# Mutating a minibinder against an NlpC/P60 domain-containing protein

The target was an NlpC/P60 domain-containing protein from Neisseriaceae.

Target sequence: MANFKRFFSAALAAFCLMLSGAAQADDLENLIRLQAPQYEPAGGSGGSRPISRSDADDLIGSAMGLLGVAYRYGGSSARTGFDCSGFMQHIFSRSMQISLPRTSAEQARMGEYVSRSNLQPGDMVFFRTMGGGRISHVGLYIGNDRFIHAPRAGKRIEITSLNNKYWKAKYATARRVKKNDPSRFLN

Starting binder sequence: QQYYYLEEAKRLAEAANKGDKDAMENLLIMYEWFKRYGKSYFSSYPPEYYDEVKKFFESFFKQ

In silico complex, binder last:
């Protein structure tokens, strides 16, 4: 190996060849396709292009662009910082025009239940981090057993593995929220 | 202007250079996303920011 960076890059290239774009790129492409509603463009020509592919991509992109923003208890803005559910409110409002409820416990009742094995990029993942049985944490699943979240005070918005020992033990459930009105997506 | 993305990438790169495998994996995820979507996403940022992020990733991964 020439060095750690070059070895890791070579190992990733070999790993990606074994996966052949099947895992990460295909999951995202499939999520976009499956969530793409039929819609008419605002231009009035009666276009039939689905909008949900763009919405799912925008949601994950909004989350990716906020990596490194500080956690702030009660926070709901990029300027001052986010808590976990405030981060989710922000990205869903900006990318999907969906107003999520303020708390992770309320968010955990939105949309459809998704089993761990059926997670797709764009799903919400929920955790019990405070003891007892109530939902107390939320993040955005981005594929490959990874999620983006605002973890806690002293931390920043980050990518974390669902296979991380702490988060695996705290995992509770997942939800899939979709746009309910295709005309809403044309505005 | 908020320039958090490059700051996070630099933080992960420091951890990866110290042998943190999770940090390396997360940095690779950021790089793959950036290669695919970064030009479009950062088009509203100052033009030099996209170039700075690009140079950072290429310097880190192409050595």
């Amino acid at each position: 190996m020439a060095n750690f960076k070059r070895f890791f890059s070579a190992a990733l290239a070999a790993f990606c060849l074994m996966l052949s774009g099947a895992a990460q790129a295909d999951d995202l492409e499939n999520l976009i396709r499956l969530q793409a509603p039929q819609y008419e463009p605002a231009g009035g020509s009666g276009g039939s292009r689905p909008i949900s592919r763009s919405d799912a991509d925008d949601l994950i992109g909004s989350a990716m662009g906020l990596l490194g923003v500080a956690y702030r208890y009660g926070g709901s803005s990029a300027r001052t910082g986010f808590d976990c559910s405030g981060f989710m409110q922000h990205i869903f409002s900006r990318s999907m025009q969906i107003s999520l409820p303020r708390t992770s416990a309320e968010q955990a009742r939105m949309g459809e239940y998704v089993s761990r094995s059926n997670l797709q990029p764009g799903d919400m993942v929920f955790f019990r981090t405070m003891g007892g049985g109530r939902i107390s944490h939320v993040g955005l699943y981005i594929g490959n057993d990874r999620f983006i979240h605002a973890p806690r005070a002293g931390k920043r918005i980050e990518i974390t593995s669902l296979n991380n020992k702490y988060w695996k033990a705290k995992y509770a459930t997942a939800r899939r929220v979709k746009k309910n009105d295709p005309s809403r997506f044309l505005n | 202007q908020q320039y958090y993305y490059l700051e996070e990438a630099k933080r992960l790169a420091e951890a990866a250079n110290k042998g943190d495998k999770d940090a390396m994996e997360n940095l690779l995820i950021m790089y793959e996303w950036f290669k695919r979507y970064g030009k479009s996403y950062f088009s509203s940022y100052p033009p030099e920011y996209y170039d700075e992020v690009k140079k950072f990733f290429e310097s880190f991964f192409k050595q």

All structures and effects described here came from a structural model, so they are plausible predictions that no experiment has verified.

Mutant 1. The binder mutations E8->Y in helix 1 and M24->K and Y37->F in helix 2 together increased predicted affinity over the starting design. Like the glutamate before it, Y8 lay against target L67 and G68, but it also reached target E158 and hydrogen-bonded to the backbone of I159. F37 stayed against target D57 without the tyrosine's hydrogen bond, and position 24 had no stable contact before or after. The pose shifted. Y8 seemed the likeliest source of the gain, although this mutant did not isolate it. All three mutations were carried forward in the current lead.

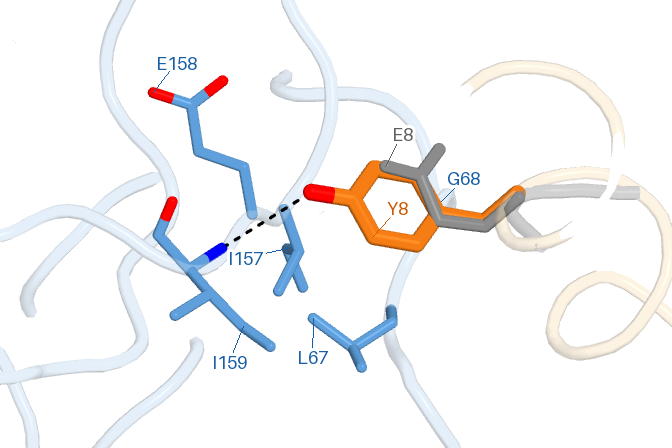
E8->Y near target L67, G68, E158 and I159, with the old binder overlaid on the new pose, the old side chain gray, the new one orange and target residues blue. The close-ups each come from a single predicted structure, whose polar contacts are dashed; the text counts only contacts that most of the models share.

Mutant 2. With D22->L in helix 2, the binder was predicted to bind more weakly than the current lead. D22 had made no stable contact, and leucine only grazed target R146 in a shifted pose. A negative charge near that arginine may have been useful even without a persistent salt bridge.

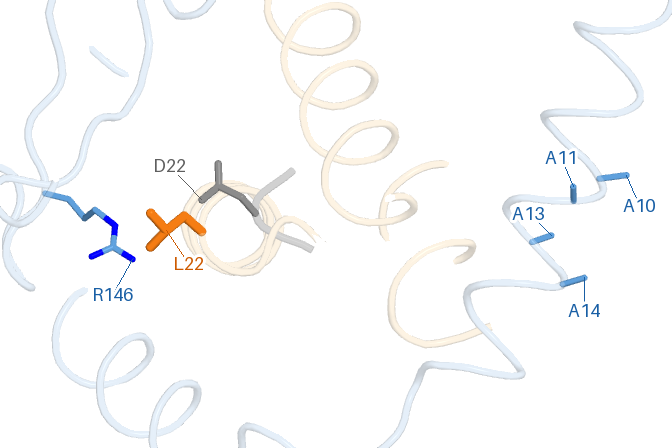
D22->L, shown with target A10, A11, A13, A14 and R146.

Mutant 3. Combining Y8->M, D22->W and F37->K decreased predicted affinity sharply. The model could not place this binder reliably, so its new contacts were unknown. Methionine lacked the ring and hydroxyl that Y8 had presented to target L67, G68 and I159, and lysine replaced the ring beside target D57, but the loss could not be assigned to any one mutation.

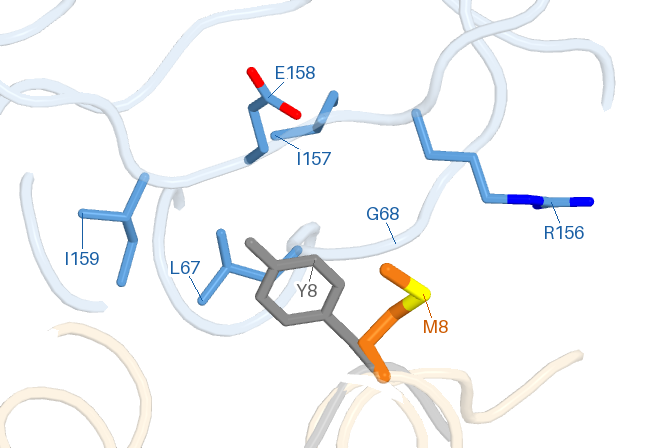
Y8->M overlaid on the earlier pose, beside target L67, G68, E158 and I159.

Mutant 4. D20->L in a loop, with N26->S and I29->R in helix 2, produced a large decrease in predicted affinity. No dependable pose emerged. Serine may have been too short to reproduce the hydrogen bond from N26 to the target's I159 backbone. I29 had rested against target R146, so an arginine there could also have brought two positive charges together.

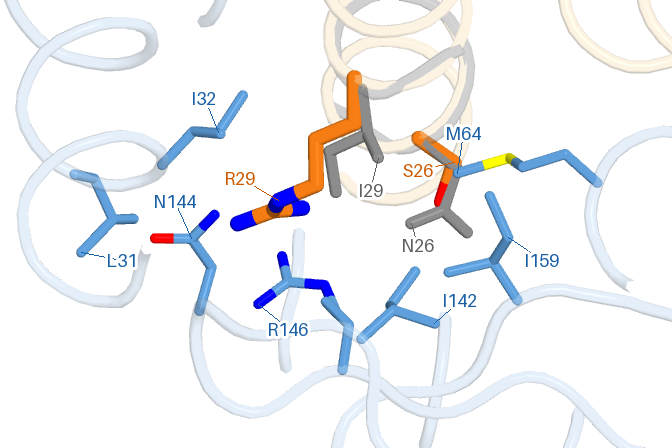
I29->R and N26->S overlaid on the earlier pose, with target I142, N144, R146 and I159.

Mutant 5. E32->M in helix 2 left predicted affinity about the same. The glutamate had no regular partner, whereas methionine settled against target I32 as the pose shifted. This added hydrophobic contact brought no net benefit, and the mutation was not kept.

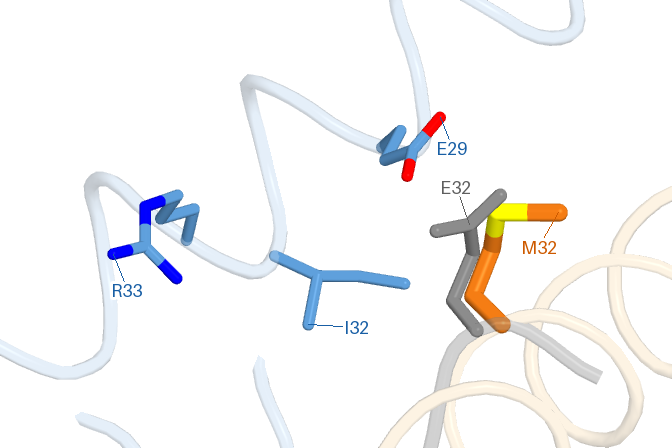
E32->M beside target E29, I32 and R33.

Mutant 6. After K21->Y in helix 2, predicted affinity was essentially unchanged. The lysine had only brushed target F15, and tyrosine found no lasting contact, although a shift in pose brought binder M30 against target I159. Position 21 appeared to be peripheral, and the current lead retained its lysine.

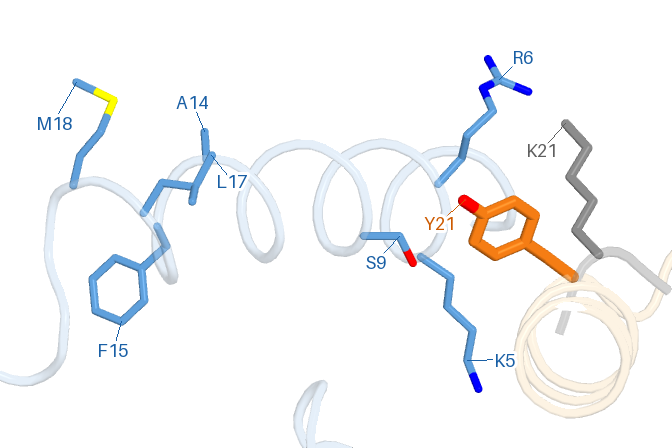
K21->Y, shown with target A14, F15, L17 and M18.

Mutant 7. A binder carrying D22->K, K24->Y and W33->K, all in helix 2, was predicted to bind much more weakly. Its placement on the target was uncertain. W33 had covered target G61 and M64, where a glycine's exposed backbone and a nonpolar methionine offered a natural seat for a broad ring. Lysine probably suited that surface poorly, but K22 might also have been repelled by target R146, and the effects could not be separated.

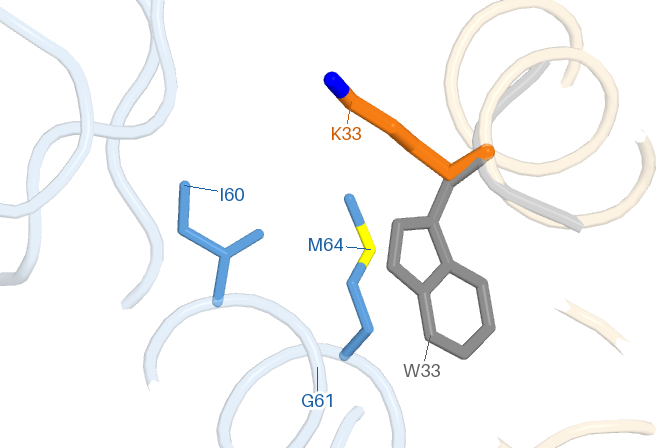
W33->K overlaid on the earlier pose, next to target I60, G61 and M64.

Mutant 8. Y8->F, K21->Y and K24->W together decreased predicted affinity. F8 preserved the packing against target L67, G68 and E158 but, having no hydroxyl, lost the hydrogen bond to the I159 backbone. Neither Y21 nor W24 engaged the target steadily, while binder E32 met target I32 in the shifted pose. Since K21->Y alone had been neutral, the missing hydrogen bond was a reasonable explanation, though an effect of W24 could not be excluded.

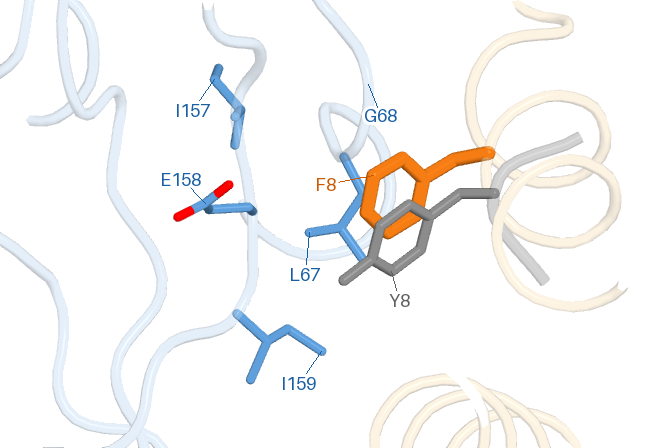
Y8->F among target L67, G68, I157, E158 and I159.

Mutant 9. The single mutation Y4->V in helix 1 lowered predicted affinity. Valine touched the same target loop residues as tyrosine, G68 and V69, so the identity of the partners did not explain the result. The pose shifted, and the small, branched side chain may have covered the loop less fully than the ring had.

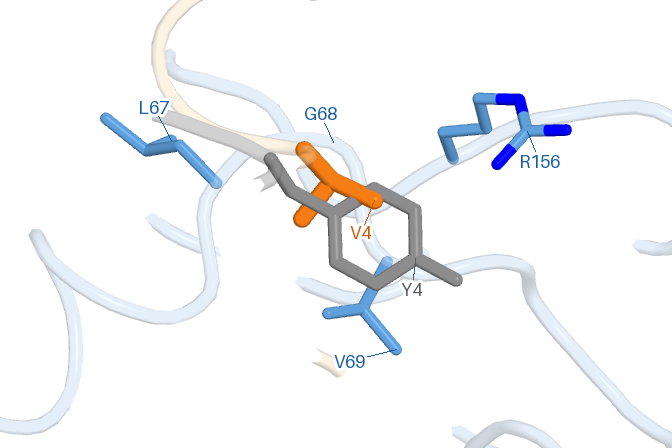
Y4->V beside target L67, G68, V69 and R156.

Mutant 10. When Y8->L, A23->I and I29->Y were combined, predicted affinity fell steeply. The model gave no trustworthy arrangement of the complex. Leucine could not supply Y8's hydrogen bond to target I159, and tyrosine may have been too bulky where I29 had met target R146. A23 had made no stable contact, but any of the three mutations could have contributed.

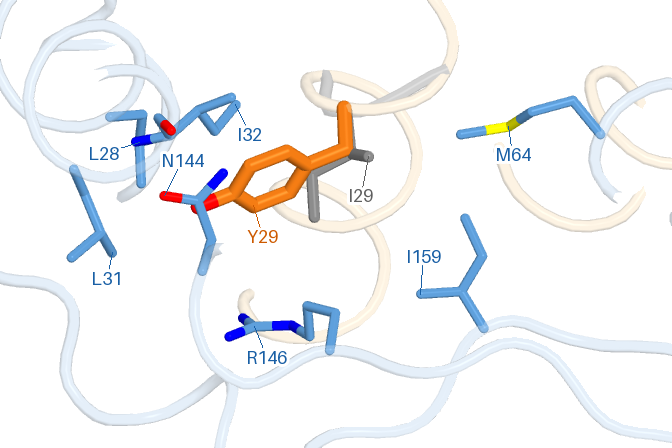
I29->Y overlaid on the earlier pose, with target M64, N144, R146 and I159.

Mutant 11. With Y8->N, K24->G and E25->R, the binder was predicted to bind more weakly. It adopted a different pose, in which N8 hydrogen-bonded to the backbone of target G65 and L67 in place of the tyrosine's contacts. Reversing the charge at position 25 exchanged a salt bridge with target R146 for one with target D27. G24 had no steady partner and may have loosened helix 2. The new polar contacts apparently did not repay what was lost.

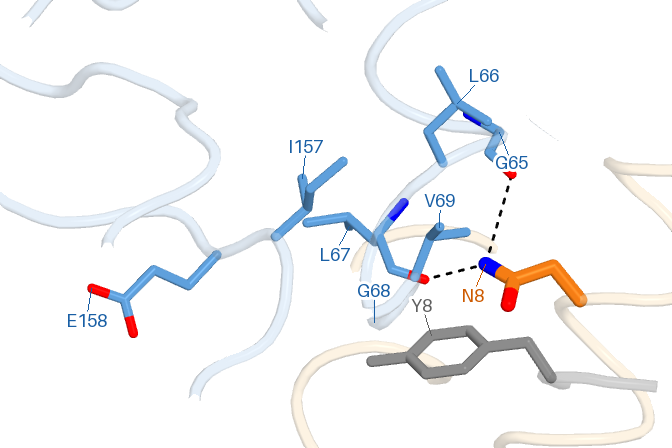
Y8->N, shown with target G65, L66, L67, G68 and E158.

Mutant 12. F37->V in helix 2 made no appreciable difference to predicted affinity. Valine still rested against target D57, suggesting that this contact did not require a ring. As the pose shifted, binder Y8, I29 and M30 gained packing against target I159, N144 and M64, respectively. Meanwhile, binder Y4 and Y8 left target G68, and N26 lost its hydrogen bond to target I159. These changes may have offset each other, and F37 was retained.

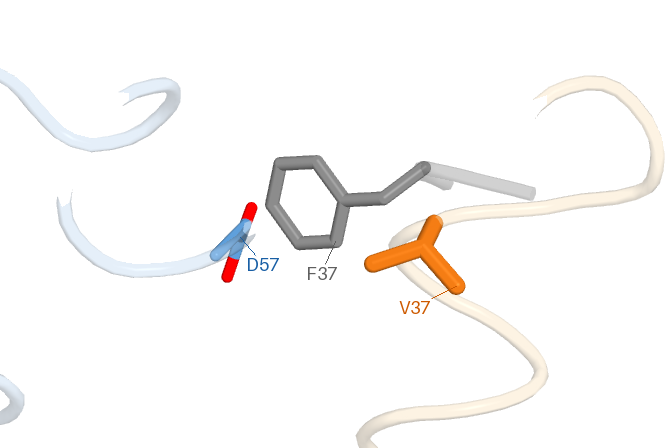
F37->V next to target D57.

Mutant 13. Introducing Y4->F, D20->A and Y41->E decreased predicted affinity. F4 maintained the contacts with target G68 and V69, and loop position 20 still had none that lasted. In helix 2, Y41 had lain across target G61 and G65, whereas glutamate only skimmed G61. The shifted pose also took binder Y8 off target G68 and brought M30 onto target I159. Losing the ring over the two glycines was a plausible cause, but it was not tested alone.

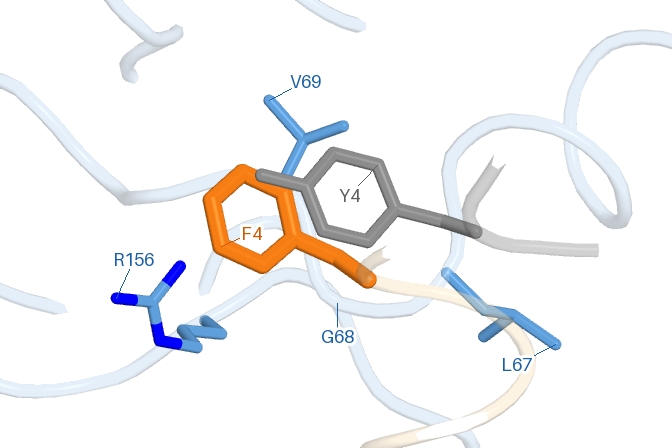
Y4->F beside target L67, G68, V69 and R156.

Mutant 14. The combination of Q2->H, Y8->R and E32->A was predicted to bind far more weakly. Of the tyrosine's partners, R8 kept only target L67. In the shifted pose, H2 met target L66, A32 met target L31, and binder R11 no longer sat near the like-charged target R156. Those changes looked harmless or helpful, which pointed to the loss of Y8 without proving it responsible.

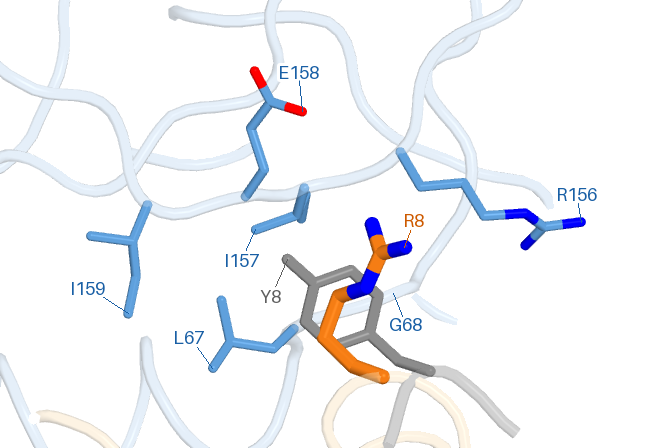
Y8->R among target L67, G68, R156, E158 and I159.

Mutant 15. Q2->N, in the binder's N-terminal loop, increased predicted affinity greatly. Glutamine had made only glancing contact with target V69 and A78. Asparagine, shorter by one methylene, hydrogen-bonded to the backbone of target G65, and the pose shifted. The shorter side chain probably positioned its amide better and had less flexibility to lose on binding. This mutant became the current lead.

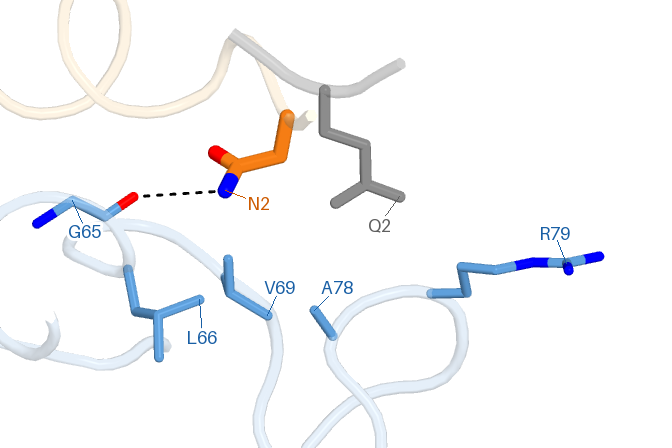
Q2->N, shown with target G65, L66, V69, A78 and R79.

Mutant 16. Y4->G in helix 1 decreased predicted affinity relative to the current lead. Where tyrosine had packed against target G68 and V69, glycine scarcely reached L67 and G68. The pose shifted, giving binder N2 new contacts with target L67 and V69 and bringing I29 onto target I159, but separating W33 from target G61 and F37 from target D57. As with valine, the result suggested that a large side chain here helped seat the binder.

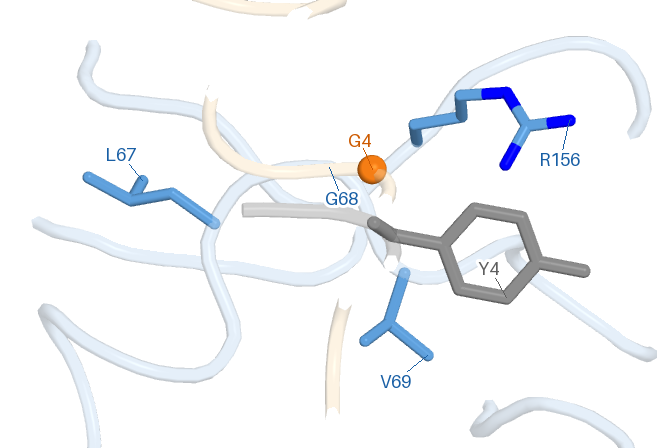
Y4->G beside target L67, G68, V69 and R156.

Mutant 17. With E25->M in helix 2, the binder was predicted to bind about as tightly as the current lead. The salt bridge to target R146 gave way to packing against target L28 and R146 in a shifted pose. Nonpolar contact seemed able to stand in for the charge pair, and the mutation was not carried forward.

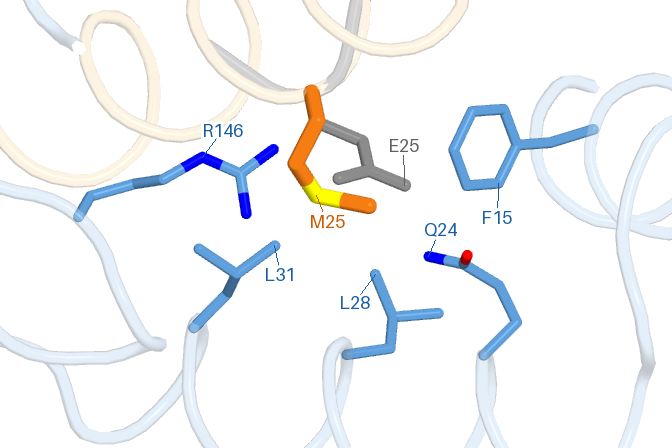
E25->M near target L28, L31 and R146, with the old binder overlaid on the new pose.

The best design overall was mutant 15, which carried Q2->N, E8->Y, M24->K and Y37->F and was predicted to bind far more tightly than the starting binder. Its interface was modelled with confidence.

Final binder sequence: QNYYYLEYAKRLAEAANKGDKDAKENLLIMYEWFKRFGKSYFSSYPPEYYDEVKKFFESFFKQ

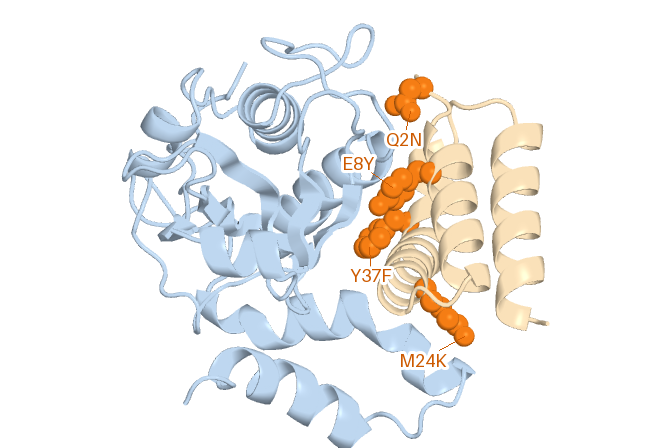
The whole final complex, with the target pale blue, the binder pale orange and the side chains that differ from the start as orange spheres.

Against this target, the predictions favored aromatic rings over glycine-containing surfaces, together with hydrogen bonds to the target's backbone. Asparagine at binder position 2, bonded to target G65, was the only gain traced to a single mutation. Position 4 did better with tyrosine than with valine or glycine against target G68 and V69. Position 8 favored tyrosine, which both packed against target L67, G68 and E158 and bonded to I159. Every mutant that replaced it had lower predicted affinity, although each carried other mutations too.

In helix 2, the predictions supported keeping W33 over target G61 and M64, Y41 over target G65, N26 at target I159 and I29 against target R146, all on evidence from combined mutations. Target R146 also formed salt bridges with binder D22 and E25 in the final model. Aspartate was preferred to leucine at position 22, whereas position 25 accepted methionine. Binder positions 21, 32 and 37 also tolerated the single mutations tried, without improving.

The changes to avoid, according to these predictions, were shrinking binder Y4, replacing Y8 and, less certainly, putting charged residues in place of W33 or Y41 or positive ones near target R146. An extra contact was not enough by itself to increase predicted affinity, so each had to be weighed against what the whole interface lost as the binder moved.